The starting design is a nanobody modelled against the mycobacterial lipoprotein LpqH. It lies across a surface made largely of β-strands, using all three CDRs and part of its framework. Every structure and outcome described here is predicted by computation, not measured.

Target: MITTTPASAAPAPPGQSSGTPTETQAVAGGARLTIDGKSEDFKGQLSCTTSAETTNIVISQPTATIAIAMSQDASNVQSVGIGRVDGVSLSFQEHAAGVEAKATKDGNNYEIKGTAIGYDKDNPDKQITESFEIQVTCP

Starting design: EVQLVESGGGQVETGGSLRLSCQASGSTSSIFIMAWFRQRPGKEREFVATIFVGTGTTTYGSSVKGRFTISRDNAKSTVYLQMNSLKPEDTAVYYCYALLFGGDSWGQGTQVTVSS

The two are predicted to dock like this:
Amino acid sequence: MITTTPASAAPAPPGQSSGTPTETQAVAGGARLTIDGKSEDFKGQLSCTTSAETTNIVISQPTATIAIAMSQDASNVQSVGIGRVDGVSLSFQEHAAGVEAKATKDGNNYEIKGTAIGYDKDNPDKQITESFEIQVTCP
Amino acid sequence: EVQLVESGGGQVETGGSLRLSCQASGSTSSIFIMAWFRQRPGKEREFVATIFVGTGTTTYGSSVKGRFTISRDNAKSTVYLQMNSLKPEDTAVYYCYALLFGGDSWGQGTQVTVSS
């Protein structure tokens, strides 16, 4: 466990986060994001958190966020969200039909790739499936 | 689709506290994370705090860690931001954000003003 306690300010009200949540501080960082073979740097505030059961990675820009949840050892990808301003937001969820995702971990280096579903802003009823790859190094 | 409505903003003196709420409605069962961002006068929107819905894992920006606490009430699809030890530099419009299967969504924002 990297950390198991919430912030120690005022007591949390009843019904807050279930269990003992891990609390972290974001640092400057980023990911290499590839959508259908076109790559970009997604730089922002990076947080990587490993608990007993999961690894969570979030990268936040002013108006866009990448969020990844996977098993602690990265053997199973649970969810991937890629929010983007002026583009198609893409997402993967473990049990959704027609999409797959896999992760590999080498030390602090993660590679998450697969297919994700999005919707075109100009045609919101039309589902889009695109390939994605996220390469991120956790501090 | 998810709609987000913030509340709880207002005016408070330095050293005071406020609690913001963000109620999500619509297809809320597919939300991966909820977060707060803020835009200070003349500045670019910036990250404040994030909570992962499944694990409750939280992440904070360096300027607010130790003073702000994000939390969520799963039964009401509501996320909170408890803001303690407020400073004039915390004056901003605070925005709720959700990232979910099928897209993302932003709230309309709520003003927080911290006076000397």

Numbering runs sequentially along each chain and follows no antibody scheme. Binder T58 and Y60 pair their backbones with the target stretch from T22 to A26, while binder F52 rests on target N56, V58 and A67. Binder F32, L99 and F101 cover a neighboring patch that includes target G81, S91 and Q93. Framework residues F37, E44 and R45 gather around target P62.

## Variant 1: T50→S and T58→Q

Binder T50 only grazes target V58 and S60. Binder T58 hydrogen-bonds to target T22 and T24, partly through backbone pairing. Replacing both is computed to be favorable, and this variant becomes the baseline, the best design so far, on which further replacements are made.

Q58 keeps the backbone pairing, gives up threonine's additional hydrogen bonds and lies against target E23. S50 remains marginal, while binder I33 gains contact with target V58. Glutamine's longer reach may help, although the two replacements cannot be judged separately.

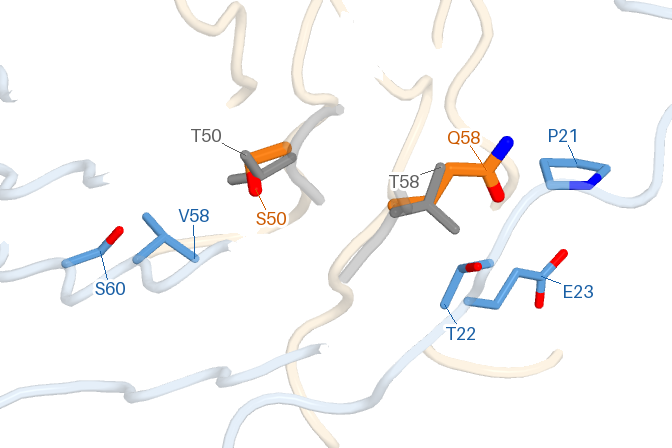
T58→Q and T50→S, with old side chains in gray, new ones in orange, and target residues including T22, E23, V58 and S60 in blue. The close-ups each come from a single predicted structure, whose polar contacts are dashed; the text counts only contacts that most of the models share.

## Variant 2: F52→G, Q58→R and Y97→A

In the baseline, F52 covers target N56, V58 and A67, Q58 meets target E23, and Y97 rests on target T65. The modelled interface deteriorates sharply. No reliable binding arrangement emerges, so new contacts cannot be assigned. Removing two aromatic rings at once plausibly sacrifices too much packing.

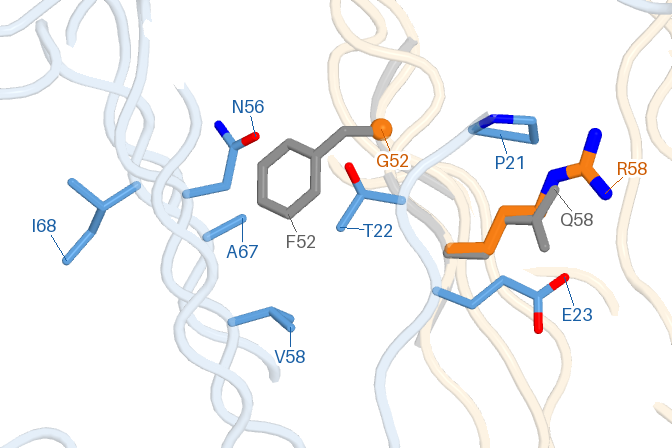
F52→G and Q58→R, overlaid on the earlier pose near target E23, N56, V58 and A67.

## Variant 3: T55→N and T57→V

Both threonines hydrogen-bond to target N56. T55 also touches target T54, and T57 touches target T22 and T49. The modelled interface improves, and both replacements enter the baseline.

N55 now hydrogen-bonds to both target T54 and N56, while V57 sits against target T49 and N56. An amide can donate and accept hydrogen bonds, which probably suits this polar patch, and valine preserves threonine's branched shape.

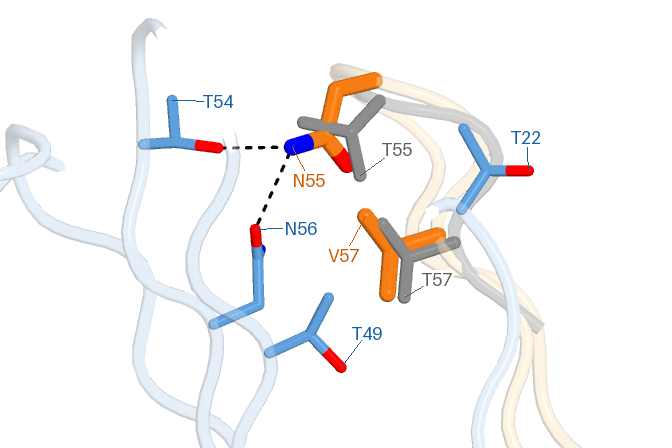
T57→V and T55→N beside target T22, T49, T54 and N56.

## Variant 4: F52→M and D104→Y

Binder F52 now contacts target N56, V58, A67 and I68, and binder D104 lies against target G83. This pair is computed to be strongly unfavorable, with no dependable placement of the nanobody. Tyrosine may be too bulky beside the target loop, though flexible methionine could also contribute.

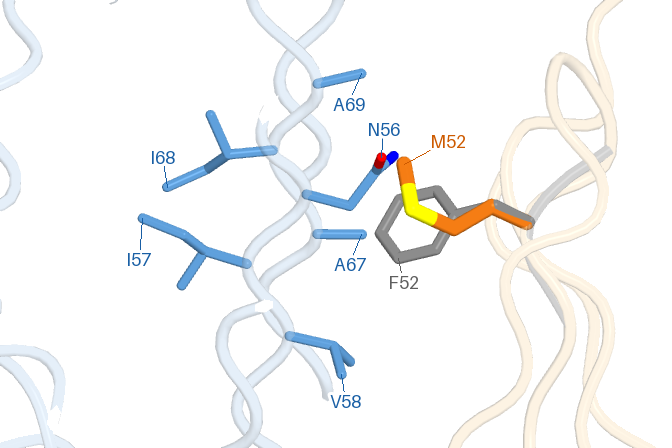
F52→M, superimposed on the earlier pose beside target N56, V58, A67 and I68.

## Variant 5: F52→W, Q58→E and G103→I

F52 occupies the patch around target V58 and A67, Q58 leans on target E23, and G103 just brushes target S89. Together, the replacements make the modelled interface deteriorate markedly.

W52 extends to target A69, and I103 remains peripheral. E58 retains the backbone pairing but brings a negative charge close to target E23, and binder V57, T59 and K65 each lose some packing. Charge repulsion is a plausible cause, but it is not tested alone.

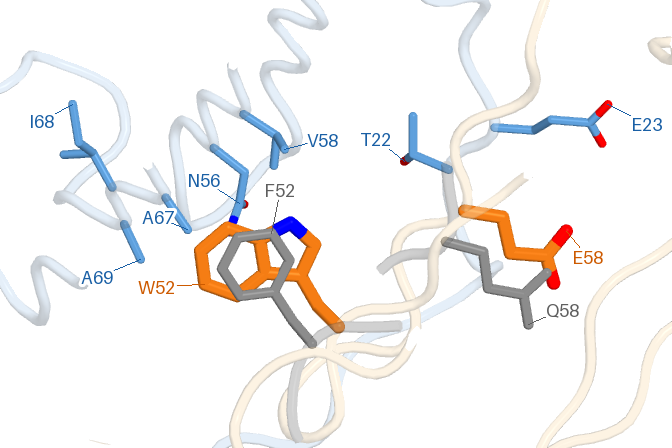
F52→W and Q58→E with target E23, N56, V58, A67 and A69.

## Variant 6: I33→L and F52→S

Binder I33 and F52 both touch target V58 and A67, and the ring also reaches target N56 and I68. The modelled interface is essentially unchanged in quality, so the baseline stands.

L33 keeps only target V58, and S52 scarcely reaches the surface. Binder F37 gains contact with target P62, but other packing is lost. The contacts do not explain this tolerance, which suggests that a ring at position 52 is dispensable in some settings.

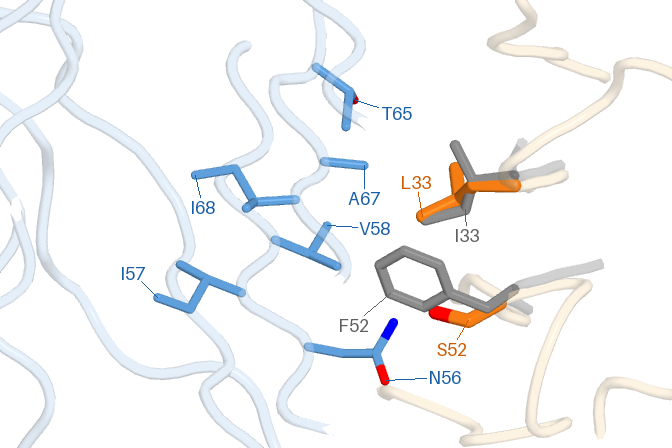
F52→S and I33→L near target N56, V58, A67 and I68.

## Variant 7: N55→T and Q58→T

These replacements restore two starting residues. N55 bridges target T54 and N56, and Q58 contacts target E23. The reversal is computed to be highly unfavorable.

T55 touches target T54 but makes neither of asparagine's hydrogen bonds. T58 recovers its original bonds and leaves target E23. The loss at position 55 may matter most, and hydrogen bonds regained elsewhere evidently do not compensate.

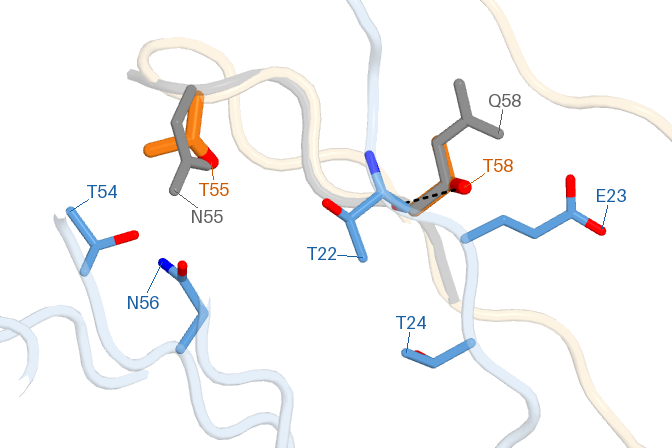
Q58→T and N55→T alongside target T22, E23, T24, T54 and N56.

## Variant 8: F32→P, Y97→R and L99→R

F32 spreads over target S79, V80, G81, S91 and Q93. Y97 and L99 share target T65, with L99 also reaching target G81. The modelled interface deteriorates severely, leaving no trustworthy pose. Proline removes a broad ring and may distort CDR1, while two arginines are probably hard to accommodate on this uncharged patch.

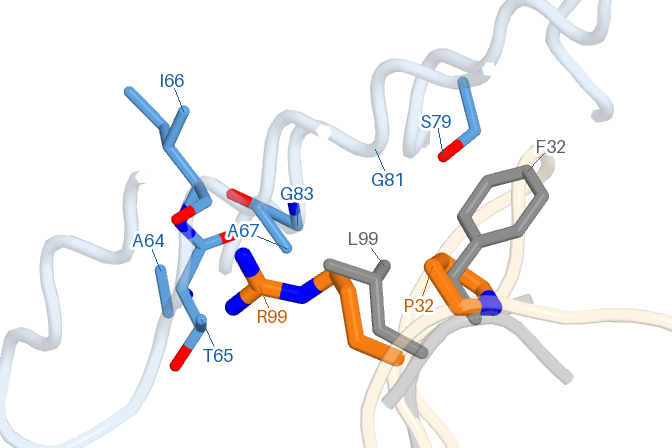
L99→R and F32→P, placed on the earlier pose near target T65, A67, S79 and G81.

## Variant 9: I33→V, Y97→K and D104→L

I33 touches target V58 and A67, Y97 target T65, and D104 target G83. The combination is computed to be very unfavorable, and the nanobody's position becomes uncertain. Adding a positive charge and removing a negative one may unsettle CDR3, but no reliable contacts confirm this.

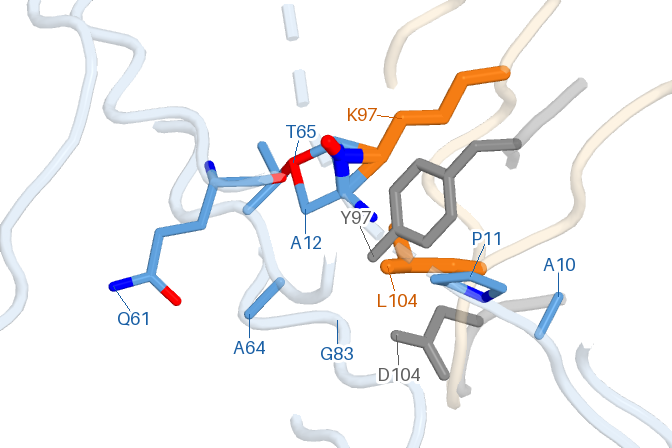
D104→L and Y97→K with target Q61, A64, T65 and G83.

## Variant 10: L99→T and G102→H

L99 lies on target T65 and G81, and the backbone of G102 hydrogen-bonds to target S91. Here the modelled interface deteriorates greatly, and no convincing complex is predicted. Threonine offers less nonpolar surface than leucine, and histidine may disfavor a backbone shape that glycine allows.

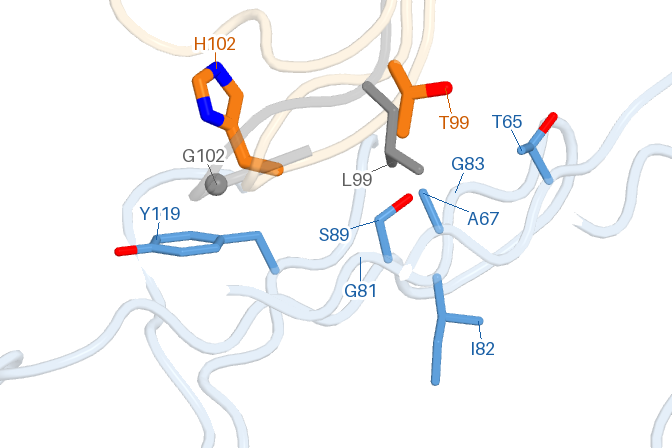
L99→T and G102→H near target T65, G81, S89 and Y119.

## Variant 11: Q58→N and D104→N

Q58 pairs with the target backbone and touches target E23, while D104 meets target G83. The two conservative replacements are computed to be strongly unfavorable. With the pose unresolved, contacts cannot explain why shortening one side chain and neutralizing another costs so much.

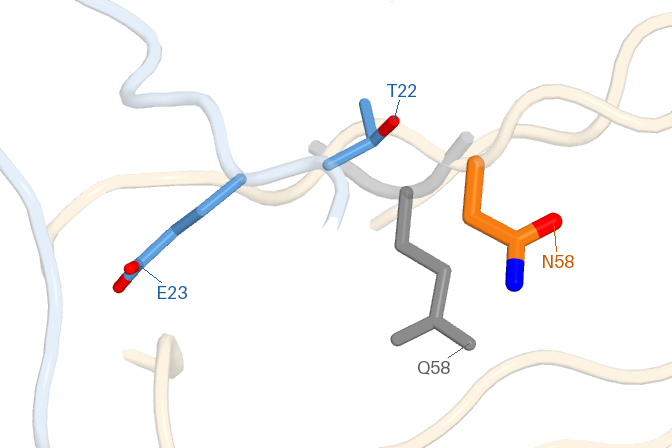
Q58→N beside target T22 and E23.

## Variant 12: F101→A and D104→E

F101 nestles among target S91, F92, Q93, A96 and I117, and D104 adjoins target G83. On replacing them, the modelled interface deteriorates steeply.

A101 keeps only a glancing contact with target S91, and E104 skims the surface around target G83 without settling against it. Losing the ring's broad packing is the likeliest cause, although the longer acid may add to it.

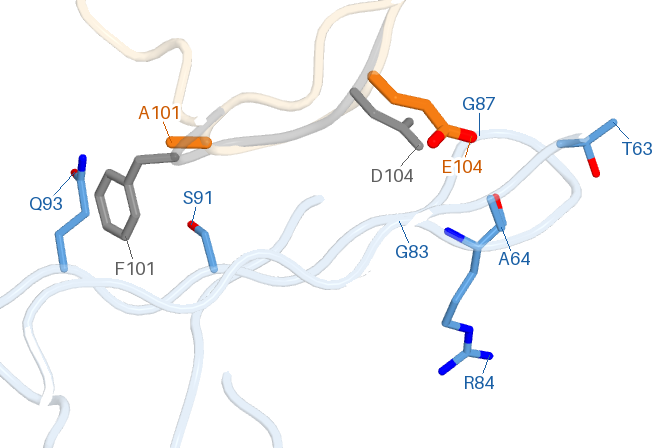
F101→A and D104→E with target G83, R84, S91 and Q93.

## Variant 13: F52→W and G102→T

F52 sits over target N56, V58, A67 and I68, while G102 makes its backbone bond to target S91. The result is computed to be decidedly unfavorable, falling far below the baseline.

W52 again adds target A69. T102 loses the backbone bond and touches target Y119. Binder F101 bonds to target S91 instead, and binder F32 loses target S91 and Q93. This pattern suggests that a branched residue at 102 rearranges CDR3 at a cost.

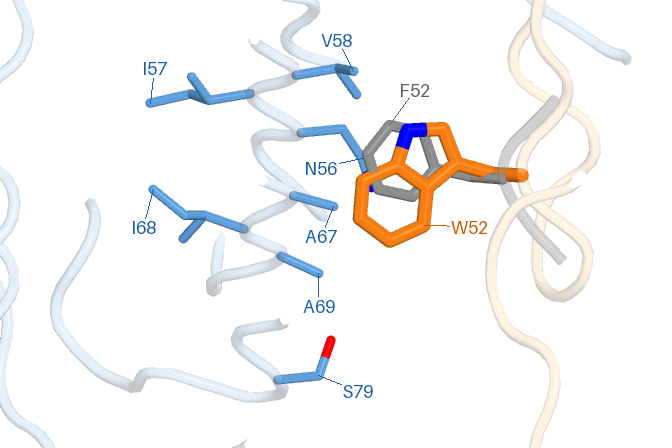
F52→W against target N56, V58, A67, I68 and A69.

## Variant 14: I33→V, F52→W and Q58→A

I33 and F52 share target V58 and A67, and the side chain of Q58 rests on target E23. The modelled interface improves, and all three replacements join the baseline.

W52 keeps phenylalanine's contacts and reaches target A69, while V33 only brushes target A67. A58 preserves the backbone pairing. Binder F37 gains target P62 and binder Y97 bonds to the backbone of target T65, although F32 and V57 lose some packing. Valine may make room for the larger ring, and alanine avoids repelling target E23. Since tryptophan also appears in two unfavorable variants, its value seems to depend on the accompanying replacements.

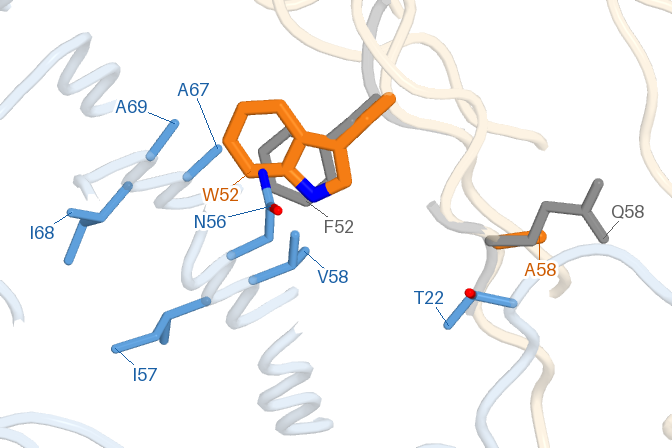
F52→W and Q58→A with target T22, N56, V58, A67 and A69.

## Variant 15: V57→Q and T59→M

V57 touches target T49. T59 hydrogen-bonds to target T24 and S47 and lies against target A26. Lengthening both side chains is computed to be highly unfavorable.

Q57 adds target P21 and T22, and M59 adds target V58. However, the hydrogen bonds at position 59 disappear, as does the one from binder N55 to target T54. Extra packing apparently cannot replace polar pairing on this hydroxyl-rich surface.

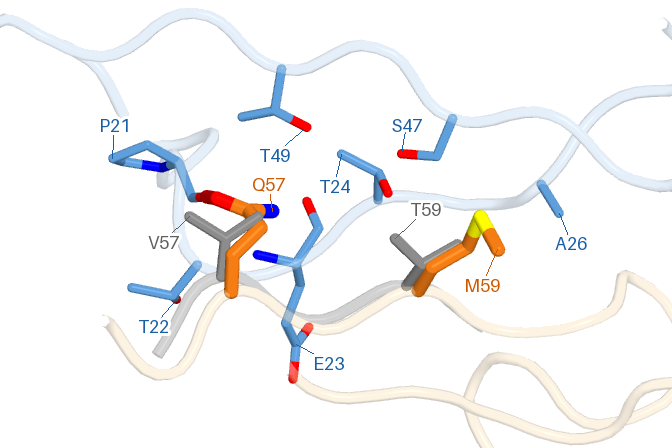
T59→M and V57→Q near target T22, T24, A26, S47 and T49.

## Variant 16: L99→T and F101→L

L99 now spans target T65, I66, A67 and G81, while F101 covers target S91, F92, Q93, A96 and I117. With smaller residues at both positions, the modelled interface deteriorates substantially.

T99 retains only target G81, and L101 only target Q93 and I117. Binder Y97 and D104 also lose their bonds to the target backbone. The two larger side chains probably help seat the whole of CDR3.

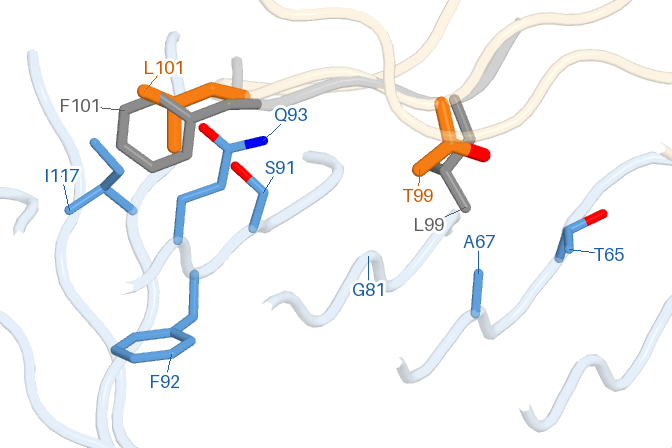
F101→L and L99→T beside target T65, G81, S91, Q93 and I117.

## Variant 17: W52→P, N55→D and Y97→N

W52 covers target N56, V58 and A67 through A69, N55 bonds to target T54 and N56, and Y97 holds target T65. This set is computed to be strongly unfavorable and yields no credible pose. The loss of two rings, a proline constraint in CDR2 and a new negative charge could each contribute.

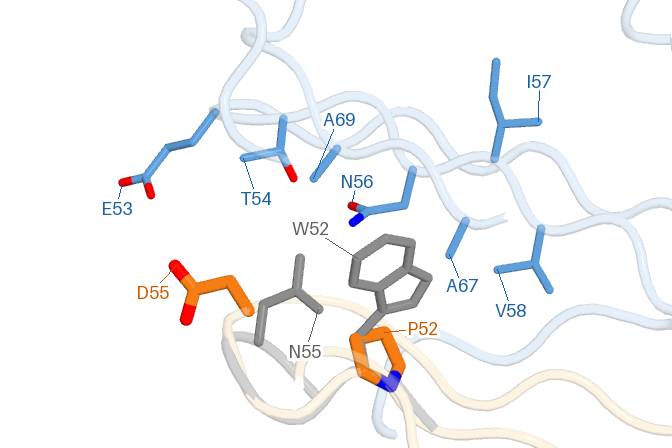
W52→P and N55→D, mapped onto the earlier pose near target E53, T54, N56, V58 and A67.

## The resulting design

Variant 14 is the best overall, carrying I33→V, T50→S, F52→W, T55→N, T57→V and T58→A relative to the start. Its interface is confidently predicted and is computed to be far more favorable than the original.

Final design: EVQLVESGGGQVETGGSLRLSCQASGSTSSIFVMAWFRQRPGKEREFVASIWVGNGVATYGSSVKGRFTISRDNAKSTVYLQMNSLKPEDTAVYYCYALLFGGDSWGQGTQVTVSS

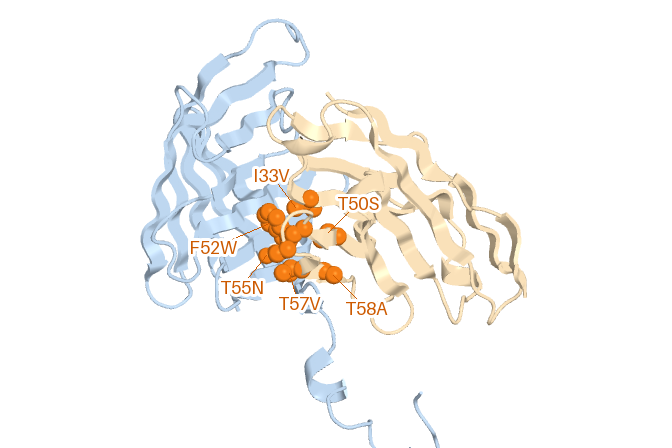
The final complex, with the target in pale blue, the binder in pale orange and side chains that differ from the start as orange spheres.

Because every variant combines replacements, preferences at single positions remain inferences. Along target T22 to A26, the predictions favor backbone pairing through binder positions 58 and 60. Alanine or glutamine serves at 58, whereas an acid near target E23 is best avoided. Nearby, they favor compact hydrogen-bonding residues, N55 for target T54 and N56 and T59 for target T24 and S47, with valine at 57. Over target V58 and A67, tryptophan at 52 with valine at 33 belongs to the best combination, although serine with leucine is tolerated.

Across the neighboring strands, the predictions favor keeping the binder's large nonpolar and aromatic residues F32, Y97, L99 and F101, together with G102 for its backbone bond and D104 beside target G83 and R84. They disfavor combinations that shrink these packing residues, put charges in their place, or replace G102 or D104.